Client: My target is a DUF3297 domain-containing protein from Comamonadaceae: MTDAVQRPELPDHLSIDPRSKFHVPAVFEHDIGIRFNGKERFDVEEYCVSEGWIKVPAGKTVDRKGRPLLLTLKGTVEAFYK

The starting binder is a nanobody: QVQLVETGGGLVQAGGSLRLSCATSGFNIYYSTLGWYRQAPGKERELVASISSLDNTKYADSVKGRFTISRDNAKNTISLEMNSLKPDDTAVYYCNIRSLGFLGSENWGQGTQVTVSS

Predicted starting complex, target first:
């Protein structure tokens, strides 16, 4: 068994928030791309492929601690390693 | 939309110090892993230092003990303090963001030149 576990499979549901139960540190050692409705996006903070949504910053709006407020967009999601 | 602007490079004699700064815009770095990379002529770009959203750091063996990466989430900036510089540190230095959906390998800025004379 060589190299077969070099990059873990991307999960169906993934968040960049280290406090989220959907955070998987091992996958973030690689470049992860997201296509939403066939177009690449660079501002995704959470996705779910099976449920068909992404969460992205809602403009420049942040909470009192500087954390971005998020908008949920429904559509076709593809996640992939580069 | 996302912009990465590196500053602080220059010409310095061996043994000297520089502090690089990276201003980011169009992207909030709060949850991101951030890195400094360098590319010398004729060589591949290499990771020099990284810092996670939880402030865990990693360094290339060649710079360990001499370079310090830091982040300032309130200013949306990343820094690299470089001490005991050597001619082999001569390169263009780039900051980059590793995050979900952001393709760091495809979103490089112009970088900042660091030249270390003997």

How does it sit?

Consultant: All structures and binding effects here are computed estimates, presumably reasonable but not measured. Numbering is sequential along each chain, not an antibody scheme.

In the binder's CDR1, Asn28 hydrogen-bonds to the backbone of target Gly66 and touches Pro68, while binder Tyr30 and Tyr31 lie against target loops, as does CDR2's Leu54. CDR3 contributes polar contacts through Arg98 and Gly101, and hydrophobic ones through Leu100 and Leu103. This is our first working design.

Client: Binder Arg98 forms a salt bridge with target Asp31 and hydrogen-bonds to Glu29's backbone. Binder Gly101 pairs backbones with target Ile32. Does R98Y+G101R make a better binder?

Consultant: No, a worse one is predicted. No reliable pose emerges, and either mutation could be responsible.

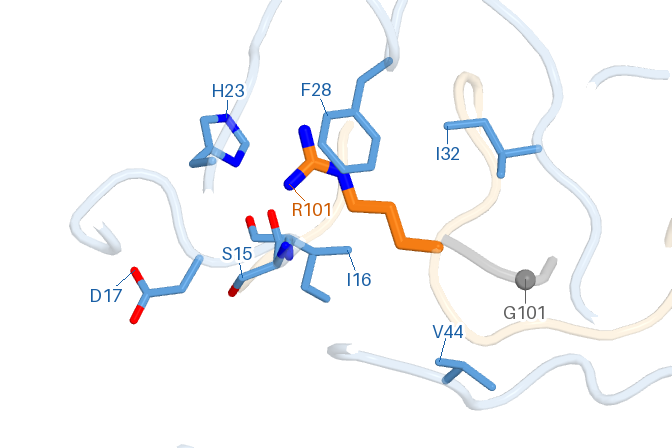
G101R overlaid on the earlier pose near target Phe28 and Ile32, with the old residue gray, the new orange and the target's blue. These views use one predicted model apiece and draw its polar contacts as dashes; the description keeps to bonds found in a majority of the models.

Client: I'm thinking about R98L+F102Y, replacing that arginine and binder Phe102, which grazes target Phe42. Worth it?

Consultant: Probably not; binding is predicted to fall. The new contacts are uncertain, so the lost charge and the added hydroxyl are both suspects.

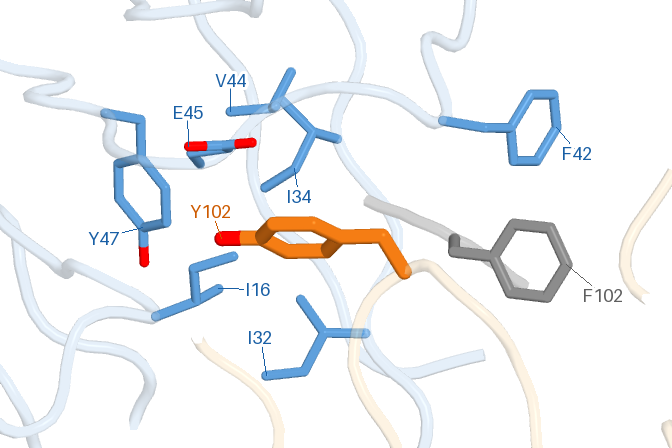
F102Y with target Ile32, Ile34 and Phe42.

Client: Suppose R98L alone were present, beside target Glu29 and Asp31. Would the binder be poorer?

Consultant: Yes, poorer in the prediction. The pose is unresolved, but leucine cannot supply arginine's polar bonds, which may explain the loss.

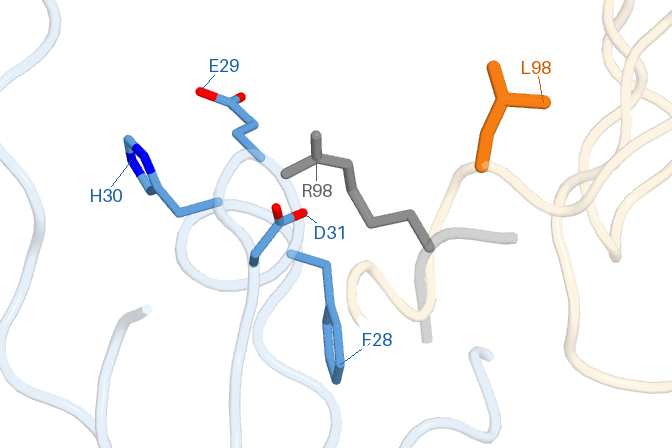
R98L with target Glu29 and Asp31.

Client: Binder Tyr30 rests on target Arg67, and binder Gly104 brushes target Asp31. Could you say whether the binder attaches better after Y30D+G104N?

Consultant: No, it is expected to attach less well. There is no dependable pose; losing the ring against target Arg67 might matter, as might losing glycine's flexibility.

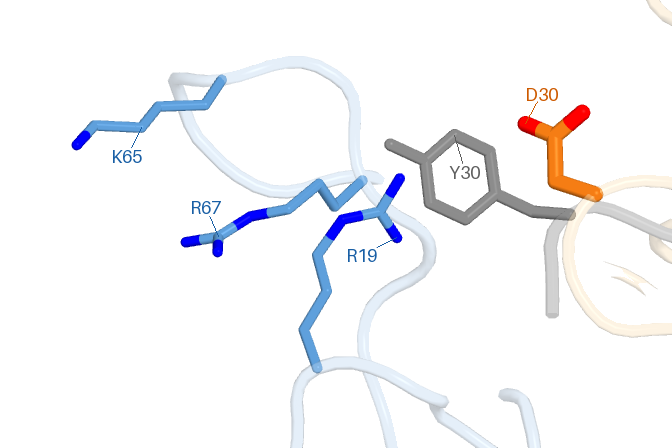
Y30D with target Lys65 and Arg67.

Client: Binder Leu54 touches target Pro18, and binder Leu100 sits among target Ile16, Phe28, Ile32, Ile34 and Glu45. With L54N+L100F, would the complex be more or less stable?

Consultant: Less stable, by prediction, with no clear placement. Polar asparagine may suit the proline ring poorly, but this candidate cannot separate the mutations.

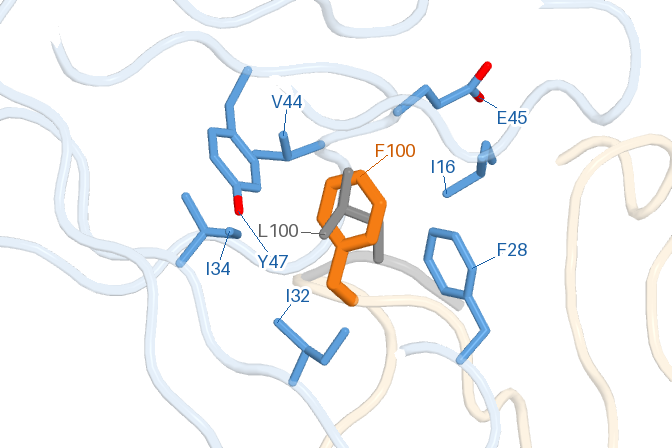
L100F with target Ile16, Phe28 and Ile34.

Client: Does R98H, replacing the arginine bonded to target Glu29 and Asp31, improve the binder?

Consultant: No, predicted binding is weaker, and the geometry is uncertain. Histidine is shorter and mostly neutral, so, as with leucine, arginine's reach or charge may be missed.

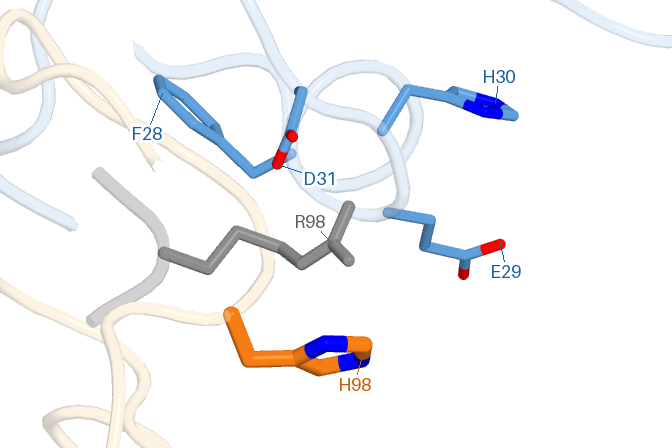
R98H overlaid on the earlier pose near target Glu29 and Asp31.

Client: What about L100V+F102Y, at the leucine in the target's hydrophobic patch and the ring skimming target Phe42? Worth it?

Consultant: Not for binding; no real change is expected. The contacts cannot be trusted, but the outcome suggests that binder Leu100 is replaceable.

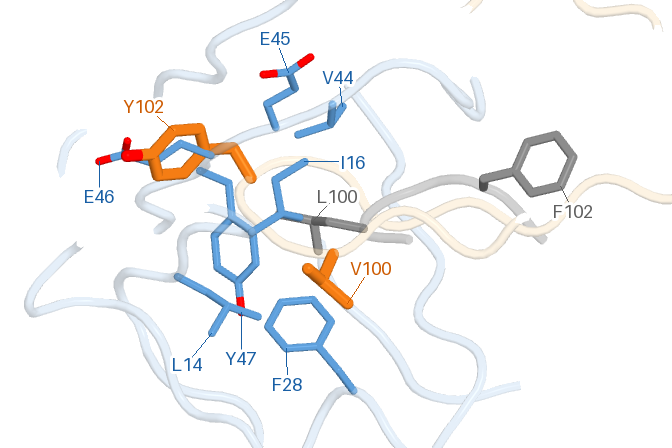
L100V+F102Y overlaid on the earlier pose near target Ile16, Phe28 and Tyr47.

Client: Suppose Y30G+L103V were present, trimming the side chains on target Arg67 and Phe42 respectively. Would binding suffer?

Consultant: Yes, it is predicted to. No convincing pose results. Both mutations remove packing surface, a plausible cost at either site.

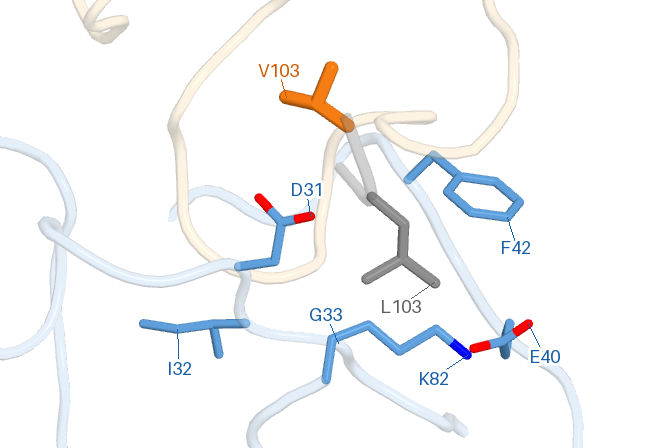
L103V overlaid on the earlier pose near target Asp31 and Phe42.

Client: Could you say whether L100F alone, in the patch around target Ile16 and Phe28, makes the binder attach better?

Consultant: No, modelled attachment is about as before, so the working design stays. Binder Phe100 only grazes target Phe28, while binder Phe102 gains target Ile34 and Val44, perhaps compensating. Binder Arg98 loses its salt bridge, so that bond alone seems not to explain the arginine's value. Suspicion in L54N+L100F now leans toward L54N.

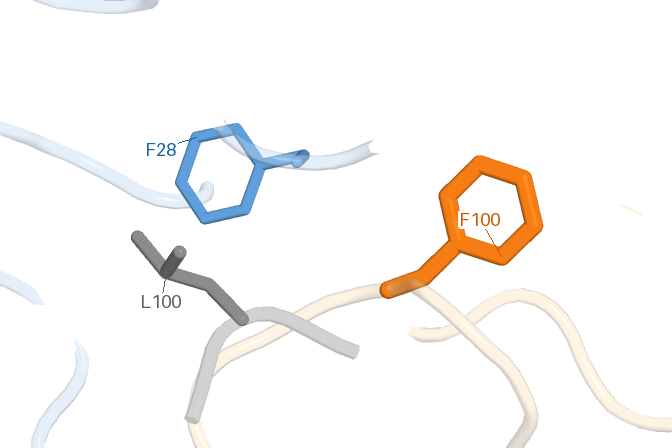
L100F near target Phe28, with the old binder overlaid on the new pose.

Client: Binder Ser53 just reaches target Pro18, and binder Gly101 bonds to target Ile32. If S53I+G101W went in, would the complex be more or less stable?

Consultant: Less stable, as computed. The arrangement is unclear; tryptophan might obstruct the backbone pairing, though isoleucine could also contribute.

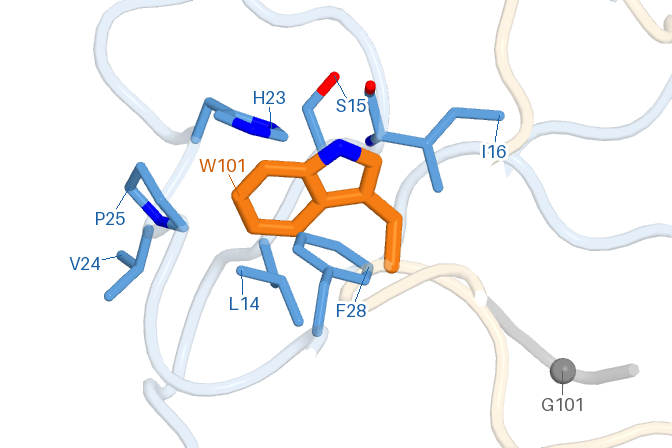
G101W overlaid on the earlier pose near target Ile16, His23 and Phe28.

Client: Binder Tyr31 covers target Ile16, Asp17 and Pro18, while binder Ser105 lightly touches target Asp31 and Lys82. Does Y31K+S105Y make a better binder?

Consultant: No, a worse one is expected, without a settled pose. Lysine may be a poor substitute for a flat ring on that loop, but its effect is not isolated.

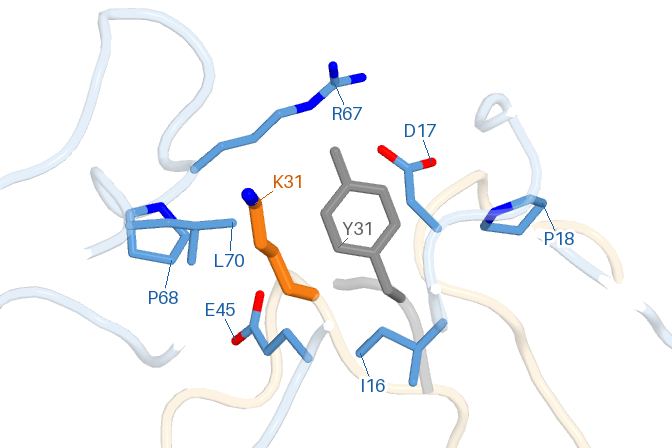
Y31K with target Ile16, Asp17 and Pro18.

Client: I'm considering Y31K+E106K, changing the same tyrosine plus binder Glu106, which has no lasting target contact. Worthwhile?

Consultant: Probably not; predicted binding drops. Contacts are again uncertain. Y31K is common to both candidates, which implicates it without proving the case.

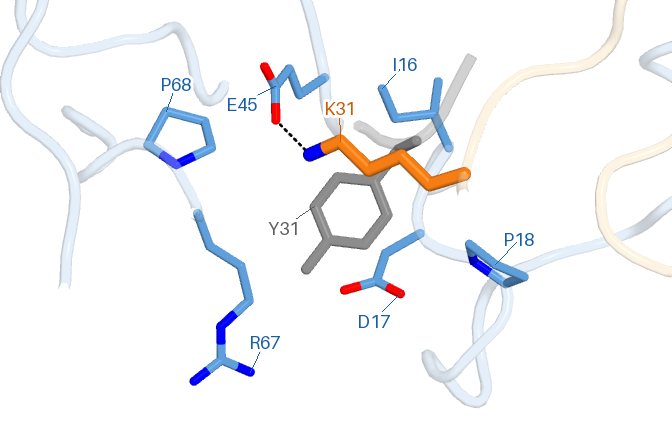
Y31K with target Pro18, Glu45 and Arg67.

Client: Suppose L54I+G104W were present, where leucine meets target Pro18 and glycine brushes target Asp31. Would the binder be poorer?

Consultant: No, it is predicted to be better, and becomes the working design. Binder Ile54 touches target Pro18 and Arg19, and binder Trp104 hydrogen-bonds through its backbone to target Asp31.

The pose shifts. Binder Phe102 takes over target Ile16 and Phe28 from binder Leu100 and also reaches target Leu14, while binder Arg98 loses its salt bridge. Seating an aromatic ring in the hydrophobic patch may drive the gain, but neither mutation can take sole credit.

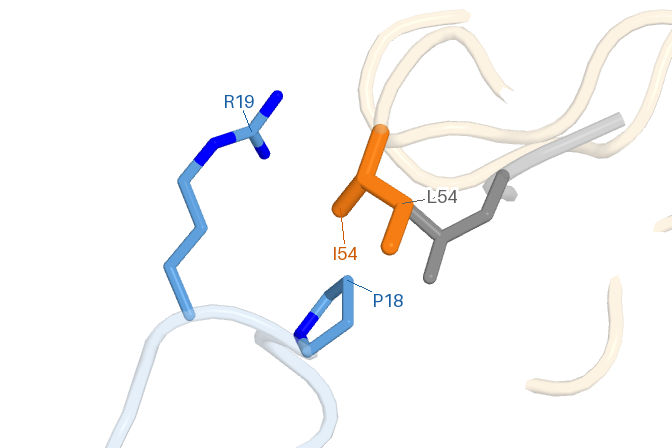
L54I with target Pro18 and Arg19.

Client: Binder Leu103 now lies against target Asp31 and Phe42. Could you say whether attachment improves after L103G?

Consultant: Yes, predicted attachment is far better, and L103G joins the working design. The backbone of binder Gly103 hydrogen-bonds to target Asp31 and to the backbone of target Ile32, which loses its bond to binder Phe102's backbone. Binder Trp104 settles onto target Glu29, His30 and Asp31. Removing the side chain probably lets the loop bend closer, satisfying its polar backbone and seating the tryptophan.

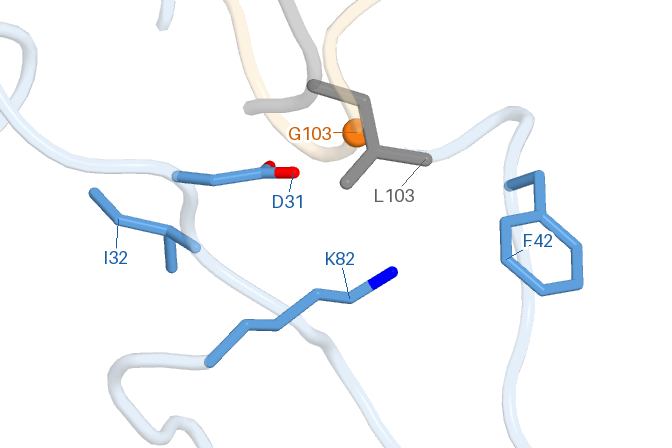
L103G with target Asp31, Ile32 and Phe42.

Client: Binder Tyr30 now touches target Gly66 and Arg67; binder Ser52 has no consistent contact. With Y30F+S52D, would the complex be more or less stable?

Consultant: More stable, by prediction, so both enter the working design. Binder Phe30 keeps those contacts and adds target Lys65; perhaps the ring fits that loop better without its hydroxyl. Binder Asp52 makes no regular contact, so contacts cannot explain any share it has in the gain.

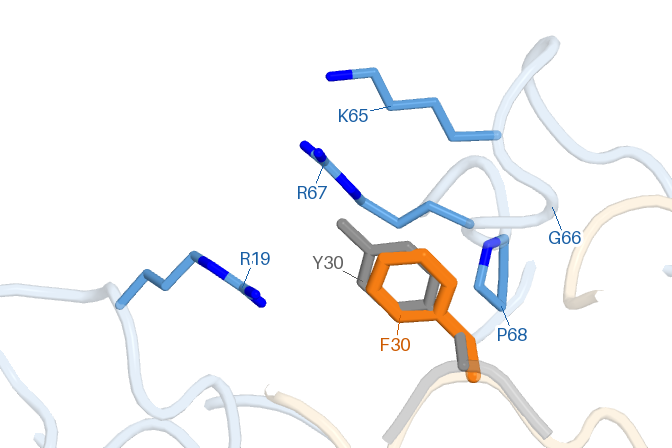
Y30F with target Lys65, Gly66 and Arg67.

Client: Binder Phe30 lies along that loop, and binder Tyr31 meets target Ile16, Asp17, Pro18 and Glu45. Does F30E+Y31W make a better binder?

Consultant: No, a far worse one is predicted, with no credible pose. Glutamate may sacrifice ring packing despite the positive charges nearby, or tryptophan may be too bulky.

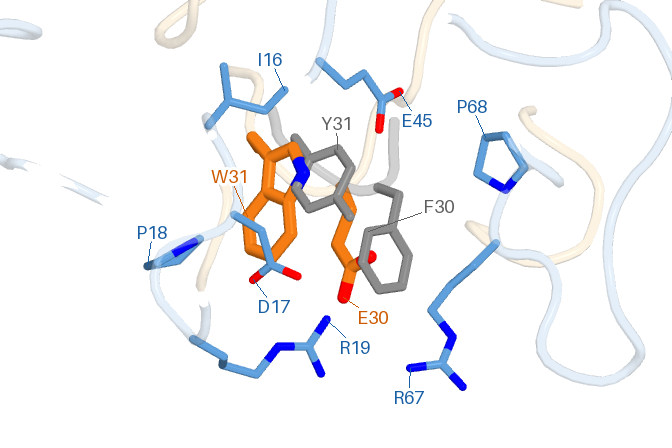
F30E+Y31W with target Pro18, Glu45 and Arg67.

Client: Which design comes out best overall?

Consultant: The one carrying Y30F+S52D+L54I+L103G+G104W. It is predicted to bind far better than the start, with a confidently modelled interface: QVQLVETGGGLVQAGGSLRLSCATSGFNIFYSTLGWYRQAPGKERELVASIDSIDNTKYADSVKGRFTISRDNAKNTISLEMNSLKPDDTAVYYCNIRSLGFGWSENWGQGTQVTVSS

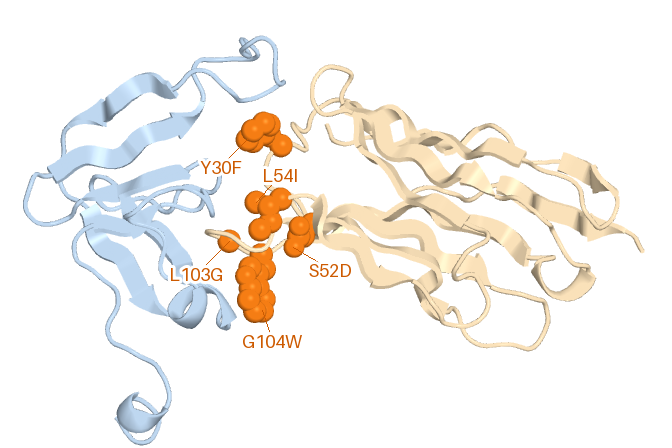
The final complex, with the target pale blue, the binder pale orange and the changed side chains as orange spheres.

Client: What does this target want from a binder?

Consultant: The predictions favor a CDR3 with an aromatic anchor, Phe102, in the patch formed by target Leu14, Ile16, Phe28, Ile32, Ile34, Val44, Glu45 and Tyr47. Beside it they favor binder Gly103, the clearest single gain, for backbone bonding, and a broad ring, binder Trp104, across target Glu29 to Asp31.

Elsewhere they favor binder Asn28 and Phe30 along the target loop from Lys65 to Pro68, with binder Tyr31 and hydrophobic Ile54 around target Pro18.

They disfavor charged residues at binder positions 30 and 31, glycine at 30, asparagine at 54 and bulk at 101, though all that evidence comes from paired mutations. Replacing binder Arg98 weakens predicted binding in the starting design, yet its salt bridge is absent from the final one, so a contact's value appears to depend on the pose.